Biochemist: What are we starting from?

Structural biologist: A minibinder of 81 residues and a class I SAM-dependent methyltransferase from Pyrodictiaceae. All structures and effects on binding here come from calculation, not experiment.

Biochemist: The target sequence is: MIAFTITTFLTTTCSTGWCQDFLKDSRSIIAYYNELSKDYDRLYAREQLDKYTILFRAAYVDIEHANILVDLGCGTGLLLEYLQVVSGRANTIYYLCIDFSLGMISRAVEKHRSRKLYYVDYVVADINSIPLRKCVGNVVFVMVSVLRQGEEGVVLRLKEAYSSSTLVVGLLVGEKNKVCPKLGSCKFVGKVGYECLYVC

The starting binder is: MIEDLLFDGDKPKIVRPLPDPDKPGVQIYAKIRHHPDGSKTIHVIRRDEDGNVTVLEKTLPPGDDTLEEEVEKLVEEIKKL

This is the structural model for those sequences.
Amino acid sequence: MIAFTITTFLTTTCSTGWCQDFLKDSRSIIAYYNELSKDYDRLYAREQLDKYTILFRAAYVDIEHANILVDLGCGTGLLLEYLQVVSGRANTIYYLCIDFSLGMISRAVEKHRSRKLYYVDYVVADINSIPLRKCVGNVVFVMVSVLRQGEEGVVLRLKEAYSSSTLVVGLLVGEKNKVCPKLGSCKFVGKVGYECLYVC
Amino acid sequence: MIEDLLFDGDKPKIVRPLPDPDKPGVQIYAKIRHHPDGSKTIHVIRRDEDGNVTVLEKTLPPGDDTLEEEVEKLVEEIKKL
């Protein structure tokens, strides 16, 4: 179902190279989802793929021009796997995985160990004290499944520190919240499960 | 150029306080570079209150599964200066 939904979604909205890459590798997407459906942790990854699809479609122009993709609170690095499945750019974009959990970072590195990776770094650090200096170039920050409602201040601090960057952000809301809150000047682009999705 | 995303890149540079977008203090973080041949380079970086940077480095061969243990060892070492 999700793999079929993703394929249909790309077909009905394809007017860009992003969609063409996705269509060329649709069998890989289906195989990936079939593998994910075999256990509980893989069902979580399916939901994350839906979030990434919505966000990257909404921020297509920024991502197409990005040289650097910073995954804040990356966990086990599922976003890199998404990029490798849906985009030929996975080997040309610098992917930076930042998480405060050494355990999560270690699982990401182990999970990716058999892949031929270029331009990939993993950083164990607190996202509230990110050890990044200002970058020259086009940077997209991704922060999905990290922030809860009430933690919007993190988005403001990132925009202040990296004012020329695009932020791709999720905000986890309570199960009783039916309406996604406004997030500063960010554009609401969709909701998956209990996470409201924004592009800033 | 890409290696310059972090405060001082991959190698130690004890020079002078660096600009900090946030309040400086003792900061310890780890950076793991995954190389195309499957090897991994660990840098554990400590920035003290004066902005001095100390870096410990270790490279693990392809297929090594001791990353978490080795990072913890380097973090313990760098805490001692």

How does it sit?

Structural biologist: Its first strand pairs with a target strand, binder Ala30 and Ile32 making backbone hydrogen bonds to target Val124 and Tyr122. Binder Lys31 and Arg33 form salt bridges with target Asp121. The binder's first helix rests near target Tyr94 and Pro131, and its second against target Leu102, Ser106 and Val109.

Biochemist: Round one edits the binder with Lys23Asn, His34Phe and His43Asn. What happens?

Structural biologist: His34, on the first strand, touches target Arg113 and Leu117, while loop residue Lys23 and second-strand His43 have no consistent partners. The trio is predicted to weaken binding greatly. No reliable pose emerges, and the edits' effects cannot be separated.

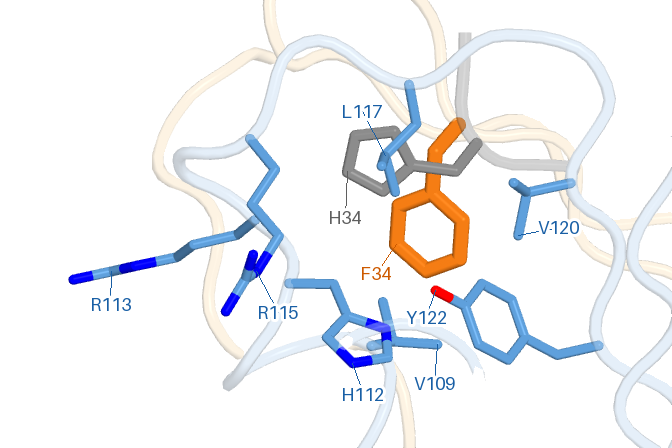
His34Phe overlaid on the earlier pose near target Arg113 and Leu117, with the old side chain gray, the new orange and target residues blue. Dashes in these pictures mark polar contacts in a single prediction; a bond that most other predictions lack is treated as absent in the text.

Biochemist: And Glu68Trp?

Structural biologist: Glu68, on the second helix, lies against target Leu102 and Ser106. Predicted affinity decreases. The placement becomes uncertain, leaving no contacts to explain why, and the starting design remains the incumbent.

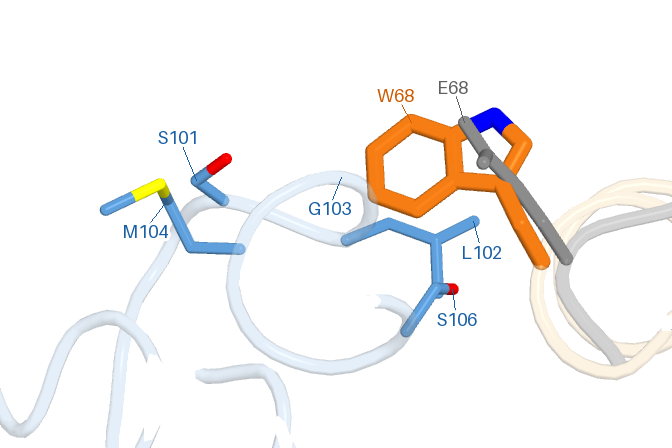
Glu68Trp overlaid on the earlier pose beside target Leu102 and Ser106.

Biochemist: What about Leu18Phe?

Structural biologist: Leu18 sits in a loop with no regular target partner. The modelled interface improves, making this the incumbent. Phe18 leans on target Val124, and the binder adopts a different pose. The broad ring probably covers hydrophobic surface that leucine misses, though the repositioning may also contribute.

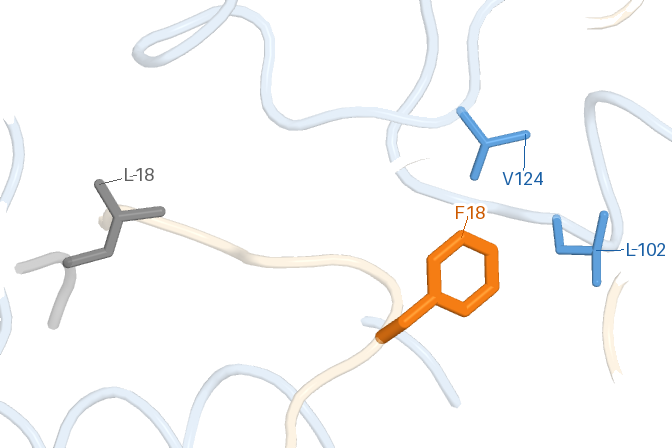
Leu18Phe near target Leu102 and Val124, with the old binder overlaid on the new pose.

Biochemist: How does Glu68Val compare?

Structural biologist: Glu68 still meets target Leu102 and Ser106. Predicted affinity is essentially unchanged, so the incumbent stays. Valine keeps only Leu102. As the pose shifts, binder Phe7 and Tyr29 gain contacts while the first helix leaves target Tyr32 and Tyr33. The glutamate's charge seems dispensable.

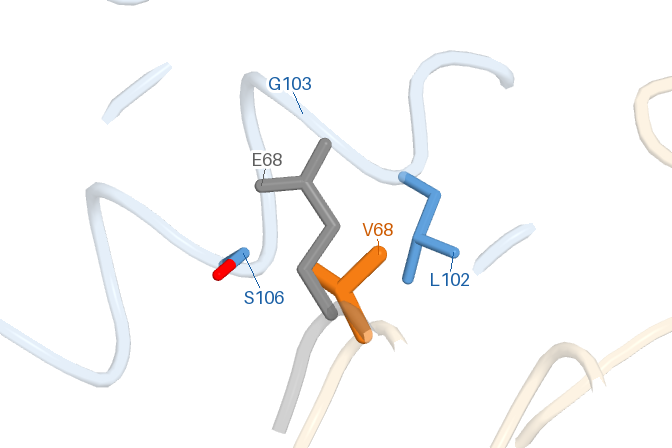
Glu68Val beside target Leu102, Gly103 and Ser106.

Biochemist: Next come Ile2Leu, Phe7Leu and Val15Ile together.

Structural biologist: Ile2, on the first helix, touches target Tyr32. In the following loop, Phe7 meets target Leu147, Arg148 and Glu151, while Val15 contacts target Ser26, Ile29, Ile30 and Phe100, with a backbone hydrogen bond to Asp126. The calculation has no clear preference, and the incumbent stands. In a shifted pose, Leu2 loses contact, Leu7 grazes target Arg157, and Ile15 retains Ile30 and Phe100. The lost contacts may contribute little.

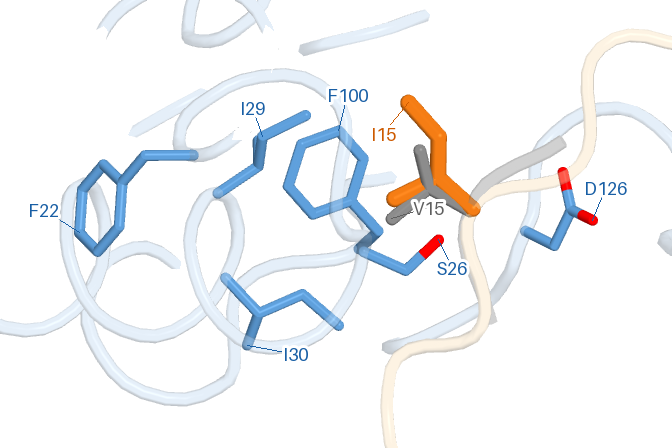
Val15Ile near target Ile30, Phe100 and Asp126.

Biochemist: What of Pro17Ala, Tyr29Thr and Glu72Asp?

Structural biologist: Loop residue Pro17 nestles against target Phe100, Val124 and Ala125. Tyr29, on the first strand, touches target Ala125 and hydrogen-bonds to the backbone of target Ile6. Second-helix Glu72 meets target Leu102. The set is predicted to destabilize the complex severely, and no dependable pose remains. Each edit shrinks a contacting side chain, so lost packing is plausible, but none can be singled out.

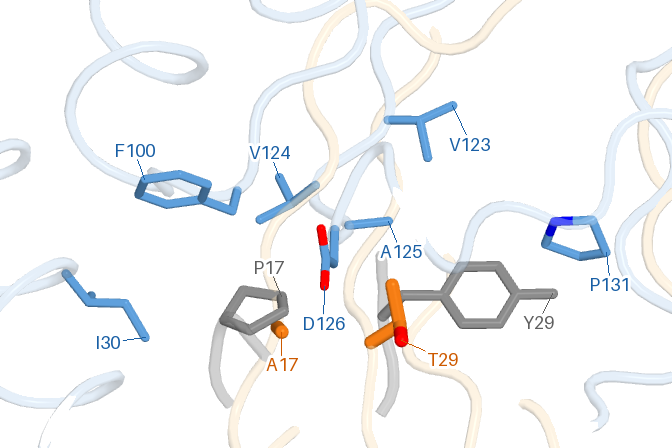
Pro17Ala and Tyr29Thr overlaid on the earlier pose near target Phe100, Val124 and Ala125.

Biochemist: And Lys13Arg?

Structural biologist: This loop lysine forms a salt bridge with target Asp25. The modelled interface holds level, and the edit is not kept. With a shift in pose, arginine pairs with target Glu151 and makes a backbone hydrogen bond with Asn128, apparently trading one acidic partner for another.

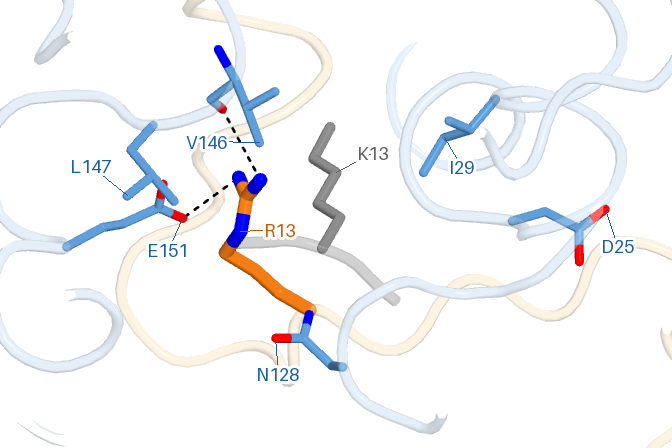
Lys13Arg among target Asp25, Asn128 and Glu151.

Biochemist: Suppose we combine Asp10Glu, Ile32Tyr and Pro36Met.

Structural biologist: Asp10, in a loop, skims target Gly150 and Glu151. Ile32 pairs with and lies against target Tyr122, and loop residue Pro36 touches target Tyr118. Predicted affinity decreases sharply. The binder has no trustworthy placement. Tyrosine might crowd the strand pairing, or losing proline might loosen the loop, but neither is tested alone.

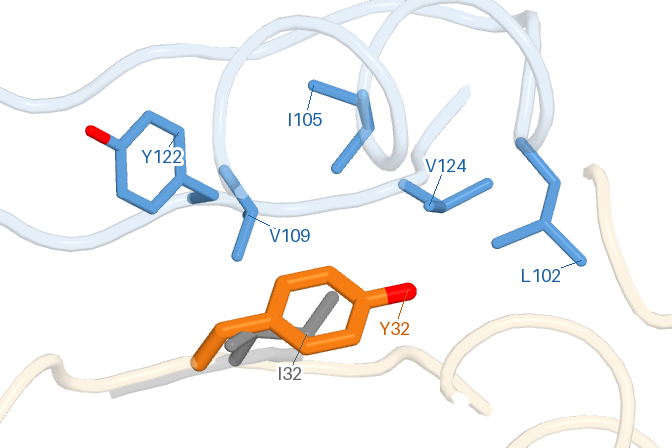
Ile32Tyr near target Ile105, Val109 and Tyr122.

Biochemist: What do Gly63Asp, Asp65Asn and Glu68Trp do?

Structural biologist: In the loop before the second helix, Gly63 brushes target Arg113, and Asp65 brushes Glu110 and Arg113. Glu68 contacts target Leu102 and Ser106. The combination is predicted to strengthen binding and becomes the incumbent. Trp68 spreads across target Asn34, Leu102, Gly103 and Ser106. Asp63 lightly meets target Arg113 and Ser114, Asn65 has no stable partner, and binder His34 gains a hydrogen bond to target His112's backbone.

The indole's broad coverage could help, as could removing a negative charge near Glu110. Yet Glu68Trp alone is disfavored in the starting design, so its value may depend on Phe18 or the accompanying edits.

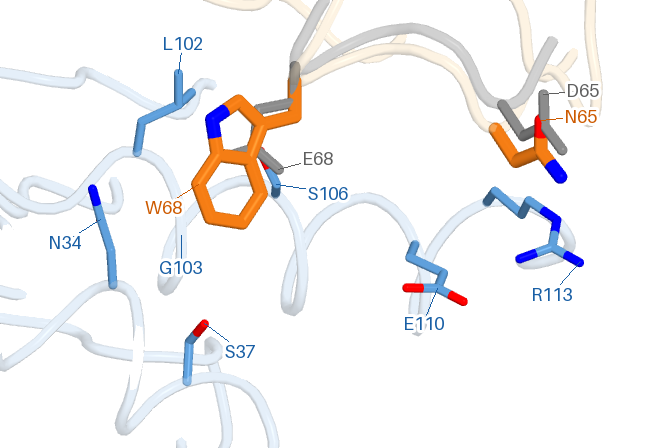
Glu68Trp and Asp65Asn with target Asn34, Leu102, Ser106, Glu110 and Arg113.

Biochemist: Now Ile14Pro?

Structural biologist: Ile14, in a loop, rests on target Phe22. The calculation rates the two designs about equally, so the incumbent remains. The pose shifts, proline grazes target Ser26, Asp126 and Ser129, and binder His34 loses its new hydrogen bond. The Phe22 contact appears inessential.

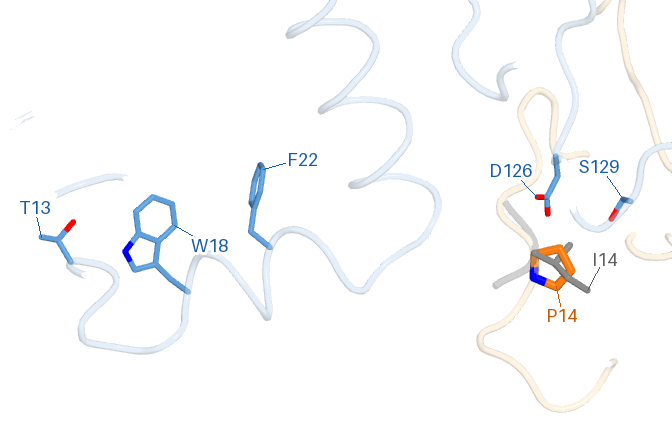
Ile14Pro near target Phe22, Asp126 and Ser129.

Biochemist: What about His34Leu?

Structural biologist: His34 touches target Leu117, hydrogen-bonds to the backbone of His112, and pairs backbone to backbone with Val120. The edit is predicted to stabilize the complex, giving a new incumbent. Leucine preserves the pairing and fits among target His112, Arg113, Val120 and Tyr122. The pose shifts, bringing binder Pro36 against target Lys116 and Leu117, though binder Lys40 approaches the like-charged Arg113. A branched hydrophobic side chain probably fills this niche better than a polar ring. Phenylalanine, tried only with other edits, offers no clean comparison.

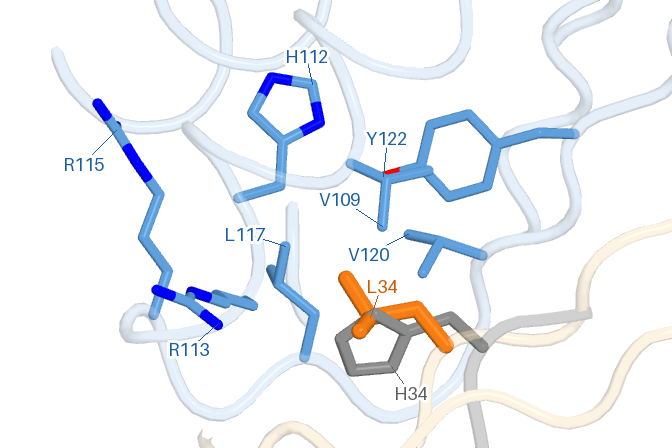
His34Leu among target His112, Arg113, Val120 and Tyr122.

Biochemist: And Pro62Asp?

Structural biologist: The backbone of this loop proline hydrogen-bonds to target Arg113. Predicted affinity hardly moves, and the incumbent stays. Aspartate forms a salt bridge with Arg113, and the shifted pose separates that arginine from binder Lys40. The new pairing may merely compensate for the lost hydrogen bond.

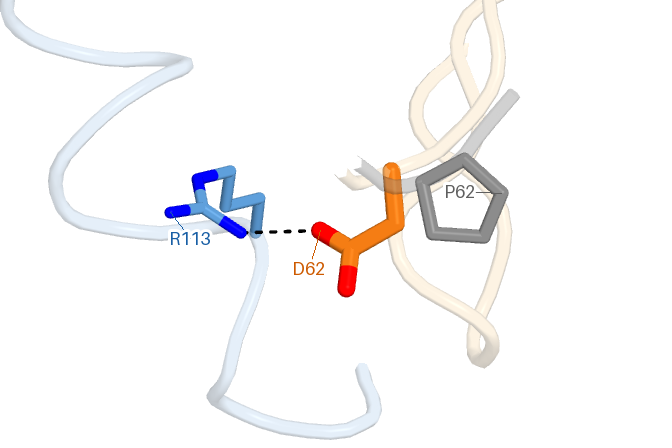
Pro62Asp beside target Arg113.

Biochemist: How does Lys13Asp fare?

Structural biologist: In the incumbent, Lys13 only brushes target Asp126 and Asn128. The modelled interface deteriorates drastically, with no credible pose left. Such light contacts do not explain that, but charge might: target Asp25, Asp126 and Glu151 make an acidic neighborhood that would tolerate lysine or arginine and repel aspartate.

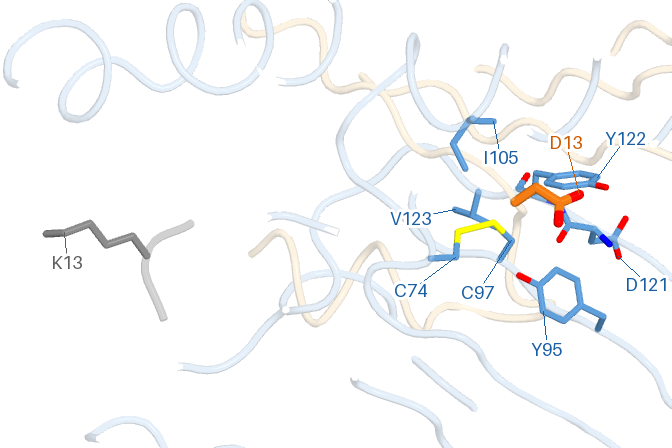
Lys13Asp overlaid on the earlier pose, with target Asp121, Tyr122 and Val123 drawn.

Biochemist: And Gln27Asn?

Structural biologist: Gln27, on the first strand, just reaches target Ser129. The edit is predicted to leave binding about the same and is not retained. The shorter asparagine loses that contact, which seems marginal.

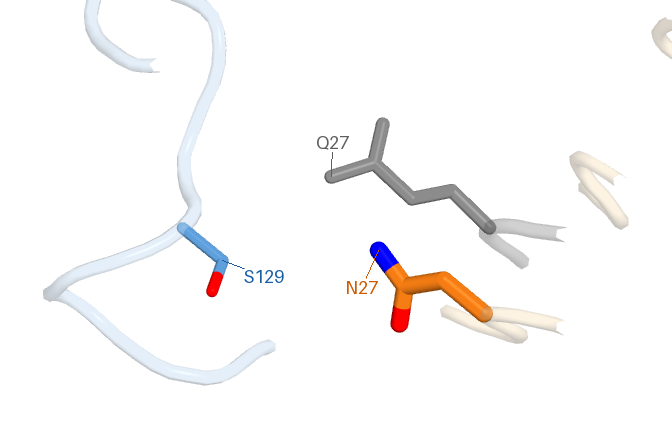
Gln27Asn near target Ser129.

Biochemist: What happens with Ala30Met?

Structural biologist: Ala30 lies against target Val124 and pairs with its backbone. The edit is disfavored by the calculation. Methionine keeps both interactions, so these contacts do not explain the loss. The pose is different, however, suggesting that the longer side chain is awkward to accommodate.

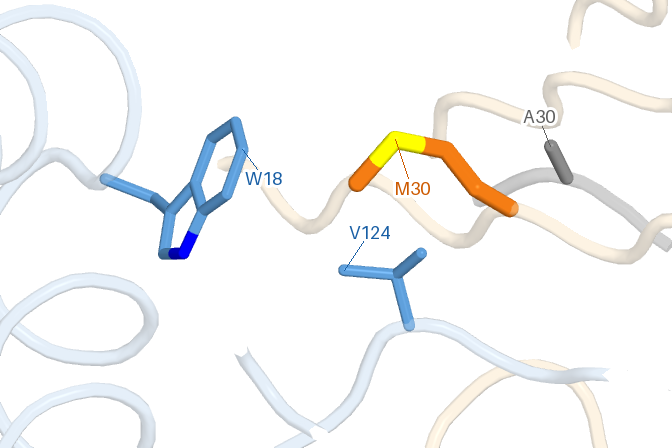
Ala30Met with target Trp18 and Val124.

Biochemist: And Pro62His?

Structural biologist: Pro62 has its backbone hydrogen bond to target Arg113. Predicted affinity stays about level, and the incumbent holds. Histidine keeps that bond despite a shift in pose. As with aspartate, side-chain identity seems to matter little here.

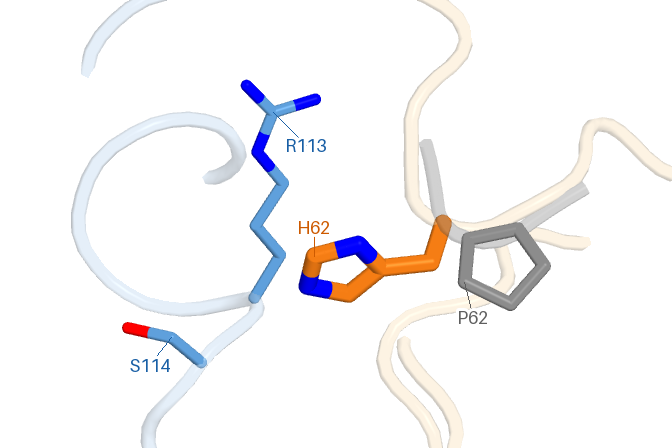
Pro62His near target Arg113 and Ser114.

Biochemist: Which design is best overall?

Structural biologist: The one carrying Leu18Phe, His34Leu, Gly63Asp, Asp65Asn and Glu68Trp. Its modelled interface is confident, and its predicted affinity is far above the start's. Its sequence is: MIEDLLFDGDKPKIVRPFPDPDKPGVQIYAKIRLHPDGSKTIHVIRRDEDGNVTVLEKTLPPDDNTLWEEVEKLVEEIKKL

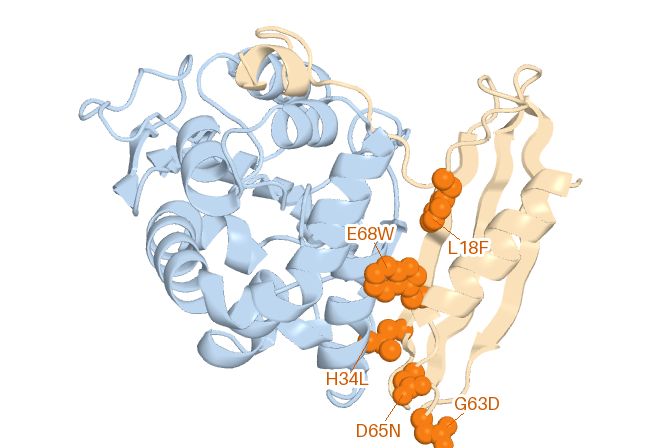
The final complex, with the target pale blue, the binder pale orange and side chains that differ from the start as orange spheres.

Biochemist: So what does this target want from a binder?

Structural biologist: The predictions favor a strand whose positions 30, 32 and 34 pair with target Val124, Tyr122 and Val120. Alanine suits 30 and leucine suits 34, while binder Arg33 supplies a salt bridge to target Asp121.

They favor hydrophobic cover on either side. Binder Val15, Pro17 and Phe18 spread over target Ile30, Phe100, Leu102 and Val124. Binder Leu67, Trp68 and Val71 cover the helix bearing target Leu102, Ser106 and Val109, although tryptophan is favored only alongside Phe18, Asp63 and Asn65. Binder positions 14, 27 and 62 appear tolerant.

The calculations argue against negative charge at binder position 13 and a long side chain at 30. Less certainly, since those edits come in groups, they discourage shrinking binder Pro17 and Tyr29 or replacing Ile32 and Pro36.